Tuning a two-helix minibinder against an alpha/beta hydrolase

The starting design is a 63-residue minibinder whose two helices lie across a loop-rich face of its target, an alpha/beta hydrolase family protein from the PVC group of bacteria. All structures and all effects of sequence changes described here are computed, not measured.

Target sequence: MIRLLPLPALCFACLAASTLPAADPTGELPHQRLLHYADDAGNEQPVRTKSDWEIRRRQILQGMEEATGPLPDRNNLPSLDIEVLETVQGEGYERQTVRFTTEPGDRLTAYLYVPAGASAGDPRPGIVALHPTHRIGKGVVDGQSERPNRAYGKELAERGYVVIAPDYISFGDSADYDFENDRYRTGTMKGIWNHMRCVDLLQQREDVIRGKIGTIGHSLGGHNAIFLGVFDERVQAIVSSCGWTPFHDYYGGKIAGWTSDRYMPSLKTDYDLDPDRVPFDFYELVAALAPRPFFSNSPLHDSNFDYRGVEKAIPKARRVYELYDAANNLRVVYPNAQHDFPPAVRFESYRFLDEHLGHTPRNGESGAGTDES

Starting binder: DELEELEEELEALMVRFKKLVKKYKKTGSPPILKKIIYAMEAMIFILEFMKDAIEEEEEEEEN

Modelled complex:
């Protein structure tokens, strides 16, 4: 006697993956209404409680995965199989070039900074430092480029953090990444996977305080810091410099810069470069970080990531943080600068990481807690 | 600064475009041809962003 599979269970699984309803008379699309969620019947409901927000957060991640492709299953991860290729001495740290397994058939090259005195007896918080757009990849956050104000990997190692700085696919030592033979719908999701493996690496170390991991990035790296924070709840503090604005405020809604196979081809293939059709946006992702500490550097003269979009988005994200009594975990600064990470703001972000990761700087700062660099 | 990041993205897309053309010549693969088209479209948009950035810098210097 052949028993049929229960069709209702398959239908319910499909319905559970459904996005919010189509736009209403107010002209806002369902995902644009941050403080509303779809109930089991697909009807829009206001977010009033943390429990309501947890539903909305899952719907945000579903919309993100619709655009990027799914995060692959993390059960049965291969060992990292870490290989040290080179060791260089820096001021108050050792920098290693490491190569490790992200998944079967793929290895990632990164800088690993080990500050002087870090050990099981004096463990440090860990940082994933994510580079801006540059062909040398991770070398930028080490200060190997001509661009000022980008060496936050090296600077945090000098400050006494254990830091990992990976190359992205198609950057630095991953310049020859094979997009055609991978399992990912988008380069963005491969990036998220690789950066989660960087968190795995930090969490295995005896000189890293388990559960004290932060991430920081500028521009493309600020983007990727938000993505890592959204998908990996082990990341306790997130710093994004010039890394986000709503899609409608990104070059006035011109989102083609994200469409290569390095990033999200789906923006062209599925949504026809129309921000209204993209099933997620950055104001949703920032809110999805709640209640975790988030620092945004959003300069007034950034022509790429328009600060006015951030200004509109932050009050709504703060409402979500308030559900958790965590409004002070959300910090945004608007310096009089261009697409840049100026020293005053950059070192403010380091103090933000110190506070939220429970770190005492090791680079000459004293018990007064002052950083005058 | 932003112009330098756009220039880096353009160069990366040109390298990617050349690799895709080689792969298409070997395979005749319609998915590869589609990726070539999208790489070209992305390069055009990057060039438009670079043009806007240059014009904005010139206007700020003149005013």
């Amino acid at each position: 006697m052949i028993r049929l599979l229960p069709l209702p269970a398959l239908c319910f699984a499909c319905l559970a993956a459904s996005t919010l309803p189509a736009a209403d008379p107010t002209g806002e699309l369902p995902h644009q209404r941050l403080l509303h969620y779809a109930d089991d019947a697909g009807n829009e409901q206001p977010v009033r409680t943390k429990s309501d927000w947890e539903i909305r957060r899952r719907q945000i991640l579903q919309g993100m995965e619709e655009a990027t492709g799914p995060l692959p299953d993390r059960n049965n991860l291969p060992s990292l199989d870490i290989e040290v290729l080179e060791t260089v001495q820096g001021e108050g740290y050792e920098r290693q070039t490491v190569r490790f397994t992200t998944e079967p058939g793929d290895r990632l090259t990164a800088y690993l900074y080990v500050p002087a005195g870090a050990s099981a007896g004096d463990p440090r918080p860990g940082i994933v430092a994510l580079h801006p757009t540059h062909r040398i990849g991770k070398g930028v956050v080490d200060g190997q480029s001509e661009r000022p104000n980008r060496a936050y990997g090296k600077e945090l190692a000098e400050r006494g953090y254990v830091v990992i700085a990976p190359d992205y696919i198609s950057f630095g030592d991953s310049a020859d990444y094979d997009f055609e033979n991978d399992r990912y719908r988008t380069g963005t999701m491969k990036g998220i996977w690789n950066h989660m493996r960087c968190v795995d690496l930090l969490q295995q170390r005896e000189d890293v305080i388990r559960g004290k991991i932060g991430t920081i990035g500028h521009s493309l790296g600020g983007h990727n810091a938000i993505f890592l924070g959204v998908f990996d709840e082990r990341v306790q503090a997130i710093v994004s410099s010039c890394g986000w604005t709503p899609f409608h405020d990104y070059y006035g809604g011109k989102i083609a810069g994200w469409t290569s196979d390095r990033y999200m081809p789906s923006l062209k293939t599925d949504y026809d470069l129309d921000p209204d059709r993209v099933p997620f946006d950055f104001y949703e992702l920032v809110a999805a970080l709640a209640p975790r500490p988030f620092f945004s550097n959003s300069p007034l003269h950034d022509s790429n990531f328009d600060y006015r979009g951030v200004e509109k988005a932050i009050p709504k994200a703060r409402r979500v943080y308030e559900l958790y009594d965590a409004a002070n975990n959300l910090r945004v600064v608007y310096p009089n600068a261009q697409h840049d990470f100026p020293p005053a703001v950059r070192f403010e972000s380091y103090r933000f990481l110190d506070e939220h990761l429970g770190h005492t700087p090791r680079n000459g700062e004293s018990g007064a807690g002052t950083d005058e660099s | 600064d932003e112009l330098e990041e756009l220039e880096e993205e353009l160069e990366a897309l040109m390298v990617r475009f050349k690799k895709l053309v080689k792969k298409y010549k070997k395979t005749g693969s319609p998915p590869i041809l589609k990726k070539i088209i999208y790489a070209m479209e992305a390069m055009i948009f990057i060039l438009e962003f670079m043009k806007d950035a240059i014009e904005e810098e010139e206007e700020e210097e003149e005013n």

The binder's first helix makes mostly polar contacts. Its Glu2, Glu4, Glu5, Glu8 and Glu9 meet a region that includes the target's Arg135, Arg147, Arg262 and His339, while its Arg16, Lys19 and Lys23 face acidic residues such as the target's Asp176 and Glu180. The second helix rests Tyr38, Phe45 and Phe49 against the target's surface between Tyr251 and Leu273. Each design below is made from, and compared with, the baseline, meaning the best design up to that point.

1. Together, p.Glu8Asp, p.Glu9Asp and p.Lys23Arg are predicted to weaken binding. In the baseline, the binder's Glu8 forms a salt bridge with target Arg135, Glu9 engages target Arg262 and Tyr263, and Lys23 pairs with target Asp178 and Glu180. The new design cannot be placed reliably, so its contacts are unknown. Every charge is preserved, which suggests that reach or shape matters, though no single replacement can be blamed.

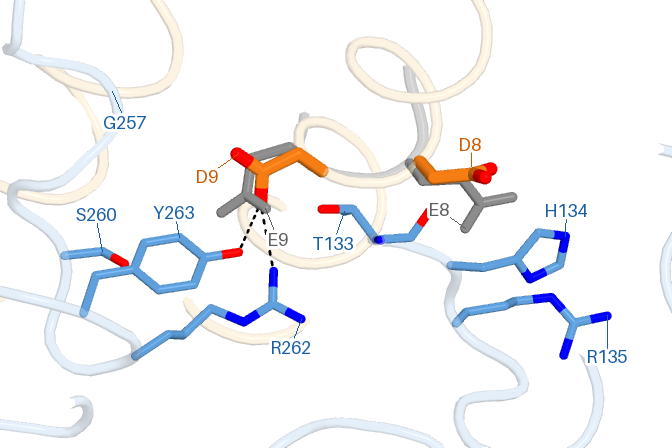
Binder p.Glu8Asp and p.Glu9Asp near target Arg135, Arg262 and Tyr263, with old side chains in gray, new ones in orange and target residues in blue. Only one of the repeated predictions is pictured each time, with dashes for its possible hydrogen bonds; the text follows the consensus of the predictions, so the two can differ.

2. The replacement p.Ala42Leu is predicted to strengthen binding greatly. Ala42, on the binder's second helix, only grazes target Ala256 and Thr259, whereas leucine sits against Ala256 and Ser260, probably filling space that a methyl group leaves empty. Its neighbors adjust: binder Tyr38 gains a hydrogen bond to target Thr259, and binder Glu41 loses its salt bridge to target Lys268. This design becomes the baseline.

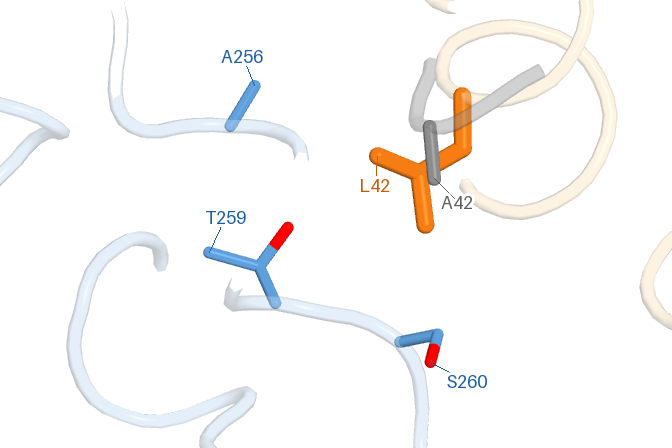
Binder p.Ala42Leu beside target Ala256, Thr259 and Ser260.

3. With p.Arg16Pro, binding is predicted to weaken sharply. The binder's Arg16 lies against target Phe179 and bridges to Glu180 and Asp261; proline keeps no lasting contact. Binder Lys19 and Lys23 also lose salt bridges. Proline lacks the backbone NH that a helix needs, so distortion of the first helix may add to the cost of losing the charge.

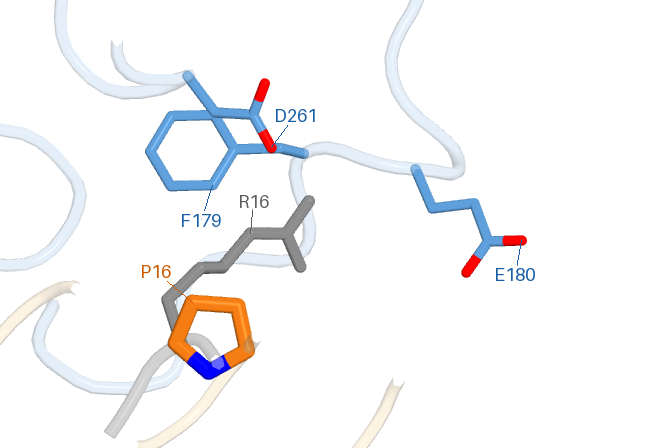
Binder p.Arg16Pro with target Phe179, Glu180 and Asp261.

4. Next comes p.Phe49Leu, which is predicted to strengthen binding. Phe49, on the binder's second helix, touches target Tyr251 and Lys254, while leucine retains only the packing against Tyr251. At the start of the chain, binder Asp1 picks up a salt bridge to target Arg150. The smaller side chain may let the helix settle better, but the local contacts do not explain the gain. Leu49 joins the baseline.

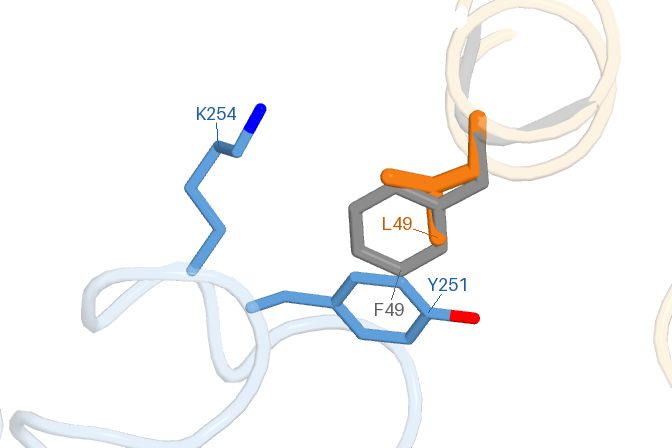
Binder p.Phe49Leu next to target Tyr251 and Lys254.

5. Combining p.Ala12Phe, p.Phe45Val and p.Leu49Trp leaves predicted binding about the same. The binder's Phe12 reaches target Ser170, Phe179 and Arg262, where alanine hardly made contact, and Trp49 extends beyond target Tyr251 to Lys254 and Gly257. Val45, however, gives up most of the phenylalanine's contact with target Lys254 and Ala256. Gains and losses may cancel, and the baseline stays.

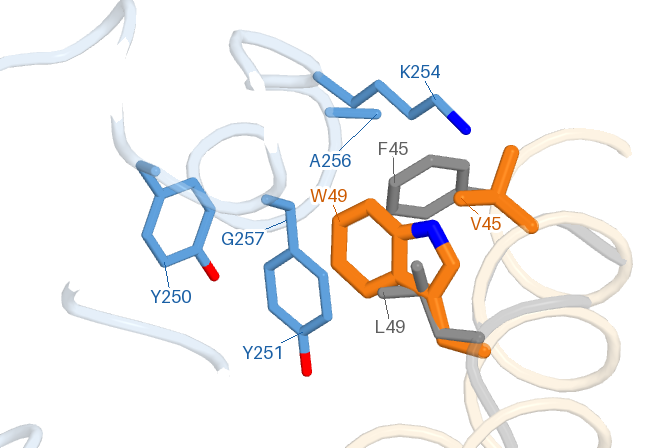
Binder p.Leu49Trp and p.Phe45Val around target Tyr251, Lys254, Ala256 and Gly257.

6. The design carrying p.Leu42Tyr is predicted to weaken binding substantially. Tyrosine still touches target Ala256 and Ser260, and even adds a hydrogen bond to the backbone of Gly257. But binder Tyr38 loses its hold on target Thr259, and binder Glu9 no longer lies against target Thr133, undoing contacts that arrived with leucine. The likely reading is that alanine underfills this site and an aromatic ring overfills it.

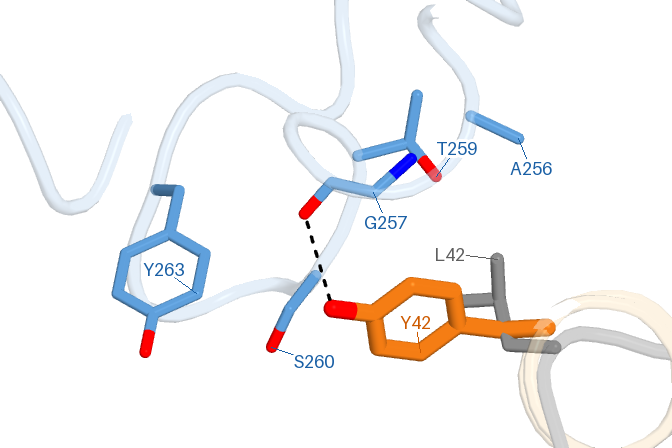
Binder p.Leu42Tyr among target Ala256, Gly257, Thr259 and Ser260.

7. Introducing p.Glu8His makes little difference to predicted binding. Histidine keeps the glutamate's packing against target His134 and Arg135 and its hydrogen bond to the Arg135 backbone, while trading the salt bridge for a hydrogen bond to His134. Binder Glu5 also loses a salt bridge to target Arg147. Position 8 appears to tolerate a neutral polar side chain that reaches the same loop. Glu8 is retained.

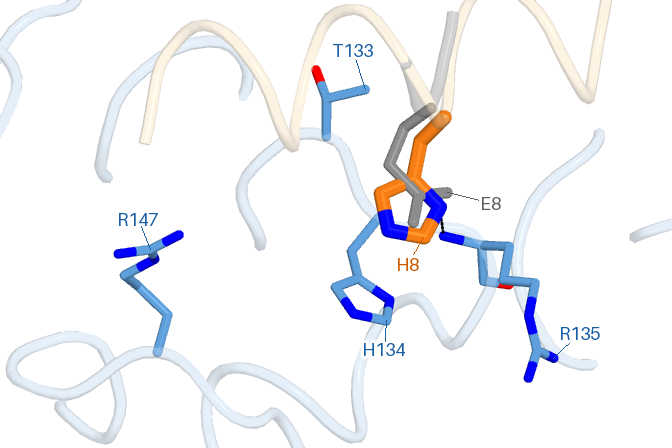
Binder p.Glu8His by target His134, Arg135 and Arg147.

8. The charge reversal p.Lys23Glu has no appreciable effect on predicted binding. The binder's Lys23 pairs with target Asp178 and Glu180, and glutamate makes no persistent contact. Those salt bridges may be worth little because water competes well for exposed charges. The baseline keeps its lysine.

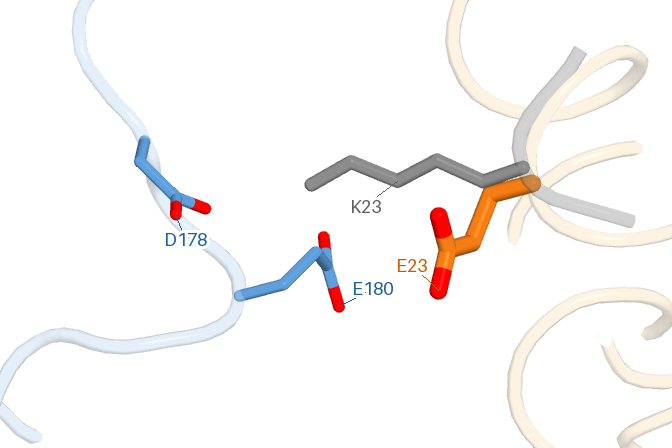
Binder p.Lys23Glu opposite target Asp178 and Glu180.

9. The set p.Leu6Met, p.Arg16Tyr and p.Lys23His is predicted to weaken binding. The binder's Met6 moves into fuller contact with target Tyr251, while binder Glu2 loses its own contacts with that residue. Tyr16 spreads over target Phe179, Ser260, Asp261 and Arg262 and hydrogen-bonds to Asp261, but cannot form arginine's salt bridges. His23 merely touches target Glu180. Since position 23 tolerates a charge reversal, the other replacements are likelier causes, although neither is tested alone.

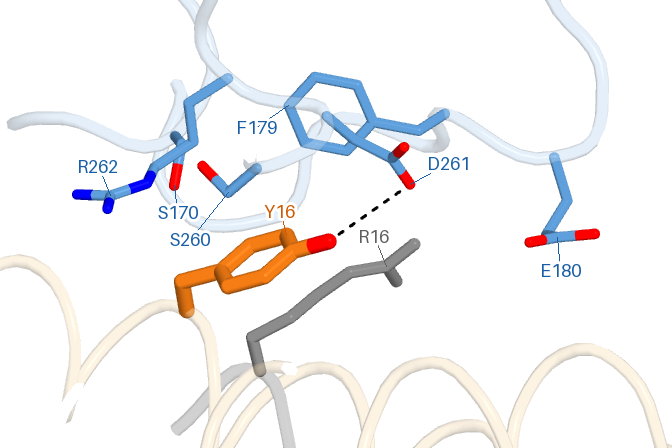
Binder p.Arg16Tyr with target Phe179, Glu180, Ser260, Asp261 and Arg262.

10. Predicted binding holds roughly level with p.Glu2Asp, p.Glu4Asp and p.Tyr38Asp. The binder's Asp2 keeps a hydrogen bond to target Ser303 but loses Tyr251 and sits near the like-charged Asp302. Asp4 falls short of a salt bridge with target Arg147. On the second helix, Asp38 lets go of target Thr259 and pairs with Lys268, as does binder Glu41, perhaps offsetting the losses. None of these replacements is carried forward.

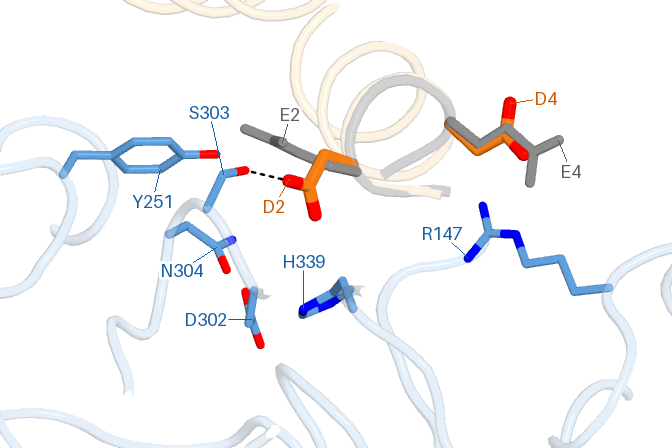
Binder p.Glu2Asp and p.Glu4Asp near target Arg147, Tyr251, Asp302 and Ser303.

11. A design with p.Glu4Ser, p.Lys19Ile and p.Glu56Arg is predicted to strengthen binding. The binder's Ser4 meets target Arg147 through a hydrogen bond in place of a salt bridge, and Ile19 abandons the lysine's contacts with target Ala175 and Asp176. Arg56, late in the second helix, hydrogen-bonds to target Ser303, where glutamate had no regular partner. That added reach could help, as could making a very acidic binder less negative, but the contributions cannot be separated. All three enter the baseline.

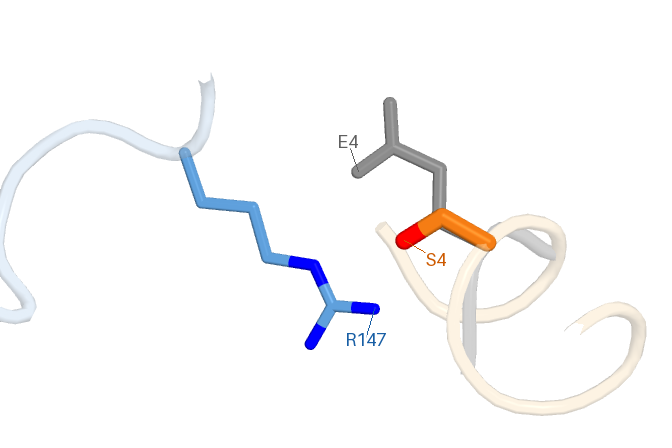
Binder p.Glu4Ser beside target Arg147.

12. On its own, p.Leu20Lys is predicted to weaken binding. The binder's Leu20 just brushes target Glu180, and lysine forms a new salt bridge with target Asp261. Meanwhile binder Lys23 loses its pairing with target Asp178, and binder Ile32 leaves Glu180. Leucine may help hold the binder's helices in position, a role that a charged side chain would fill poorly.

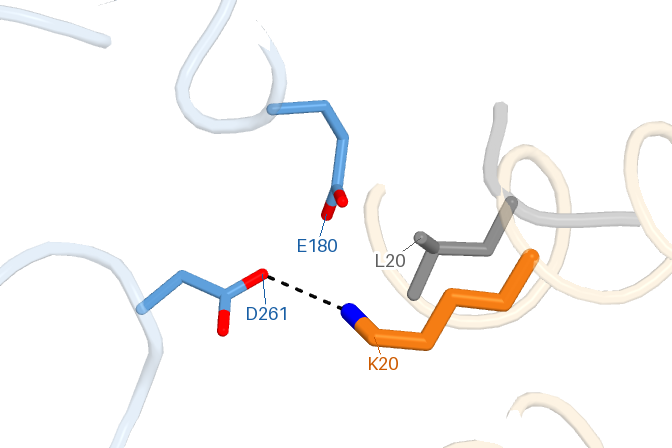
Binder p.Leu20Lys with target Glu180 and Asp261.

13. With p.Tyr38Asn, predicted binding is essentially unchanged. The binder's Tyr38 hydrogen-bonds to target Thr259 and lies against Thr259 and Lys268. Asparagine hydrogen-bonds to Lys268 instead, and binder Glu41 regains its salt bridge there. As with aspartate in design 10, a small polar residue seems able to stand in for the ring. Tyr38 remains in the baseline.

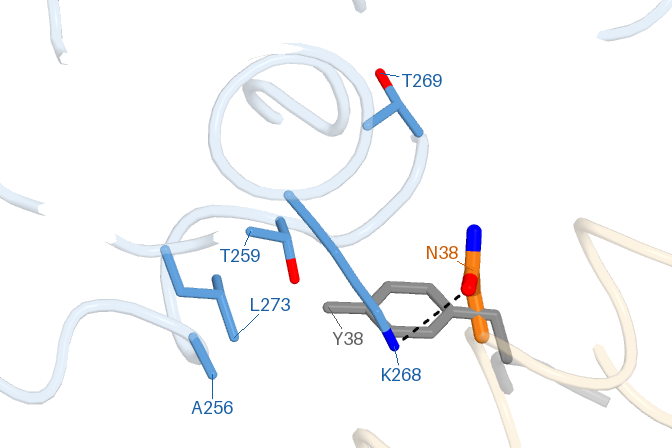
Binder p.Tyr38Asn near target Thr259 and Lys268.

14. The combination p.Ala12Glu, p.Leu42Lys and p.Arg56Asp is predicted to weaken binding severely. No dependable placement emerges, so only the old contacts are known: binder Ala12 skims target Arg262, Leu42 rests on target Ala256 and Ser260, and Arg56 bonds to target Ser303. Putting a charge into the snug site at position 42 is a plausible cause, but the other replacements may share responsibility.

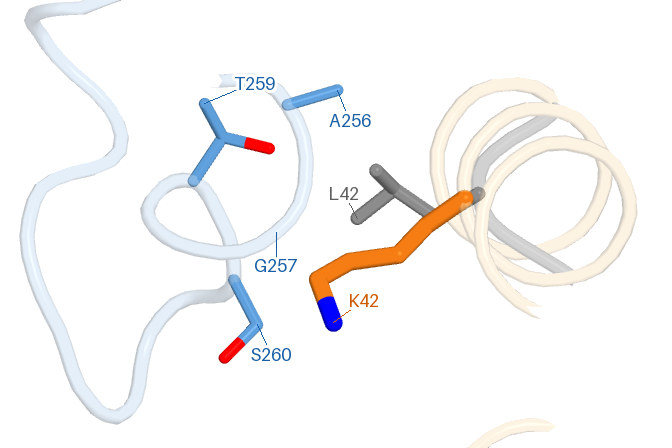
Binder p.Leu42Lys by target Ala256, Gly257, Thr259 and Ser260.

15. Together, p.Glu2Pro, p.Glu9Pro and p.Lys35Arg are predicted to weaken binding by a wide margin. The binder shifts on the target. Its Pro2 lands on target Gly257, Trp258 and Tyr263, away from the glutamate's partners Tyr251 and Ser303, and Pro9 loses the bonds to target Arg262 and Tyr263. Binder Glu5 also parts from target Thr133 and Ser219. Arg35 preserves the salt bridge to target Glu180, so the prolines, which remove polar groups and can disturb the helix, are the likelier cause.

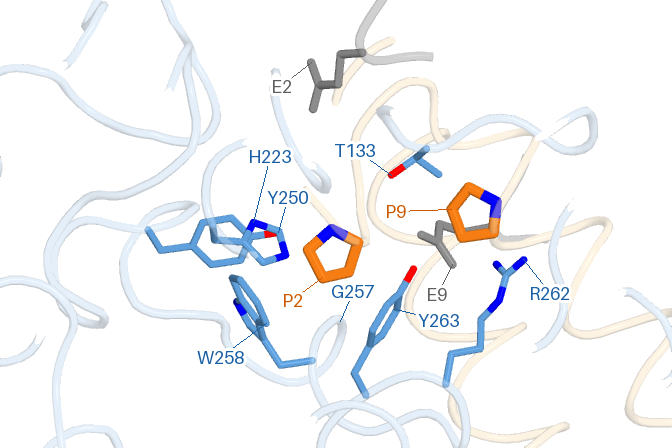
Binder p.Glu2Pro and p.Glu9Pro near target Gly257, Trp258, Arg262 and Tyr263, with the old binder overlaid on the new pose.

The best design overall is design 11, which carries p.Glu4Ser, p.Lys19Ile, p.Ala42Leu, p.Phe49Leu and p.Glu56Arg. It is predicted to bind far more strongly than the starting design, and its interface is modelled with confidence.

Final binder: DELSELEEELEALMVRFKILVKKYKKTGSPPILKKIIYAMELMIFILELMKDAIEREEEEEEN

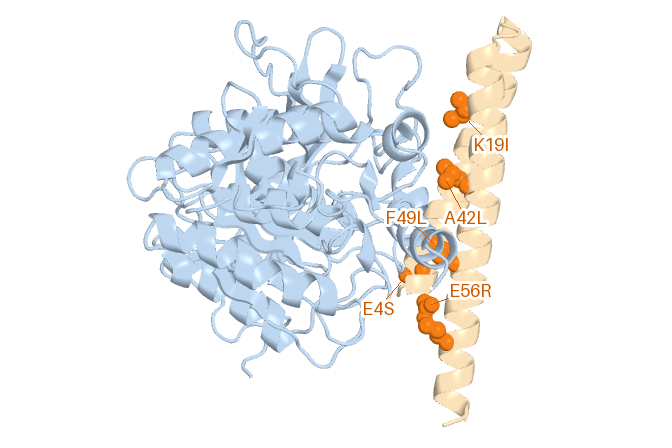
The final complex, with the target in pale blue, the binder in pale orange and side chains that differ from the start as orange spheres.

For this target, the predictions favor a medium-sized aliphatic side chain at binder position 42, against target Ala256 and Ser260; leucine there gives the largest gain. They also prefer leucine to phenylalanine at position 49, beside target Tyr251. On the first helix, they favor keeping Arg16 between target Glu180 and Asp261, a nonpolar Leu20, and probably the full-length Glu9 at target Arg262 and Tyr263. Binder Glu5 bonds to target Ser219 and His339 in both the starting and final designs, but is never varied. Ser4, Ile19 and Arg56 are favored as a group, while binder positions 8, 23 and 38 accept the polar alternatives tried singly.

The predictions argue against tyrosine at binder position 42, lysine at position 20 and proline within the first helix. Less certainly, they disfavor a charge at position 42 and shortening Glu8 and Glu9 together. An extra hydrogen bond or salt bridge is no guarantee of stronger predicted binding when it comes at the expense of the surrounding fit.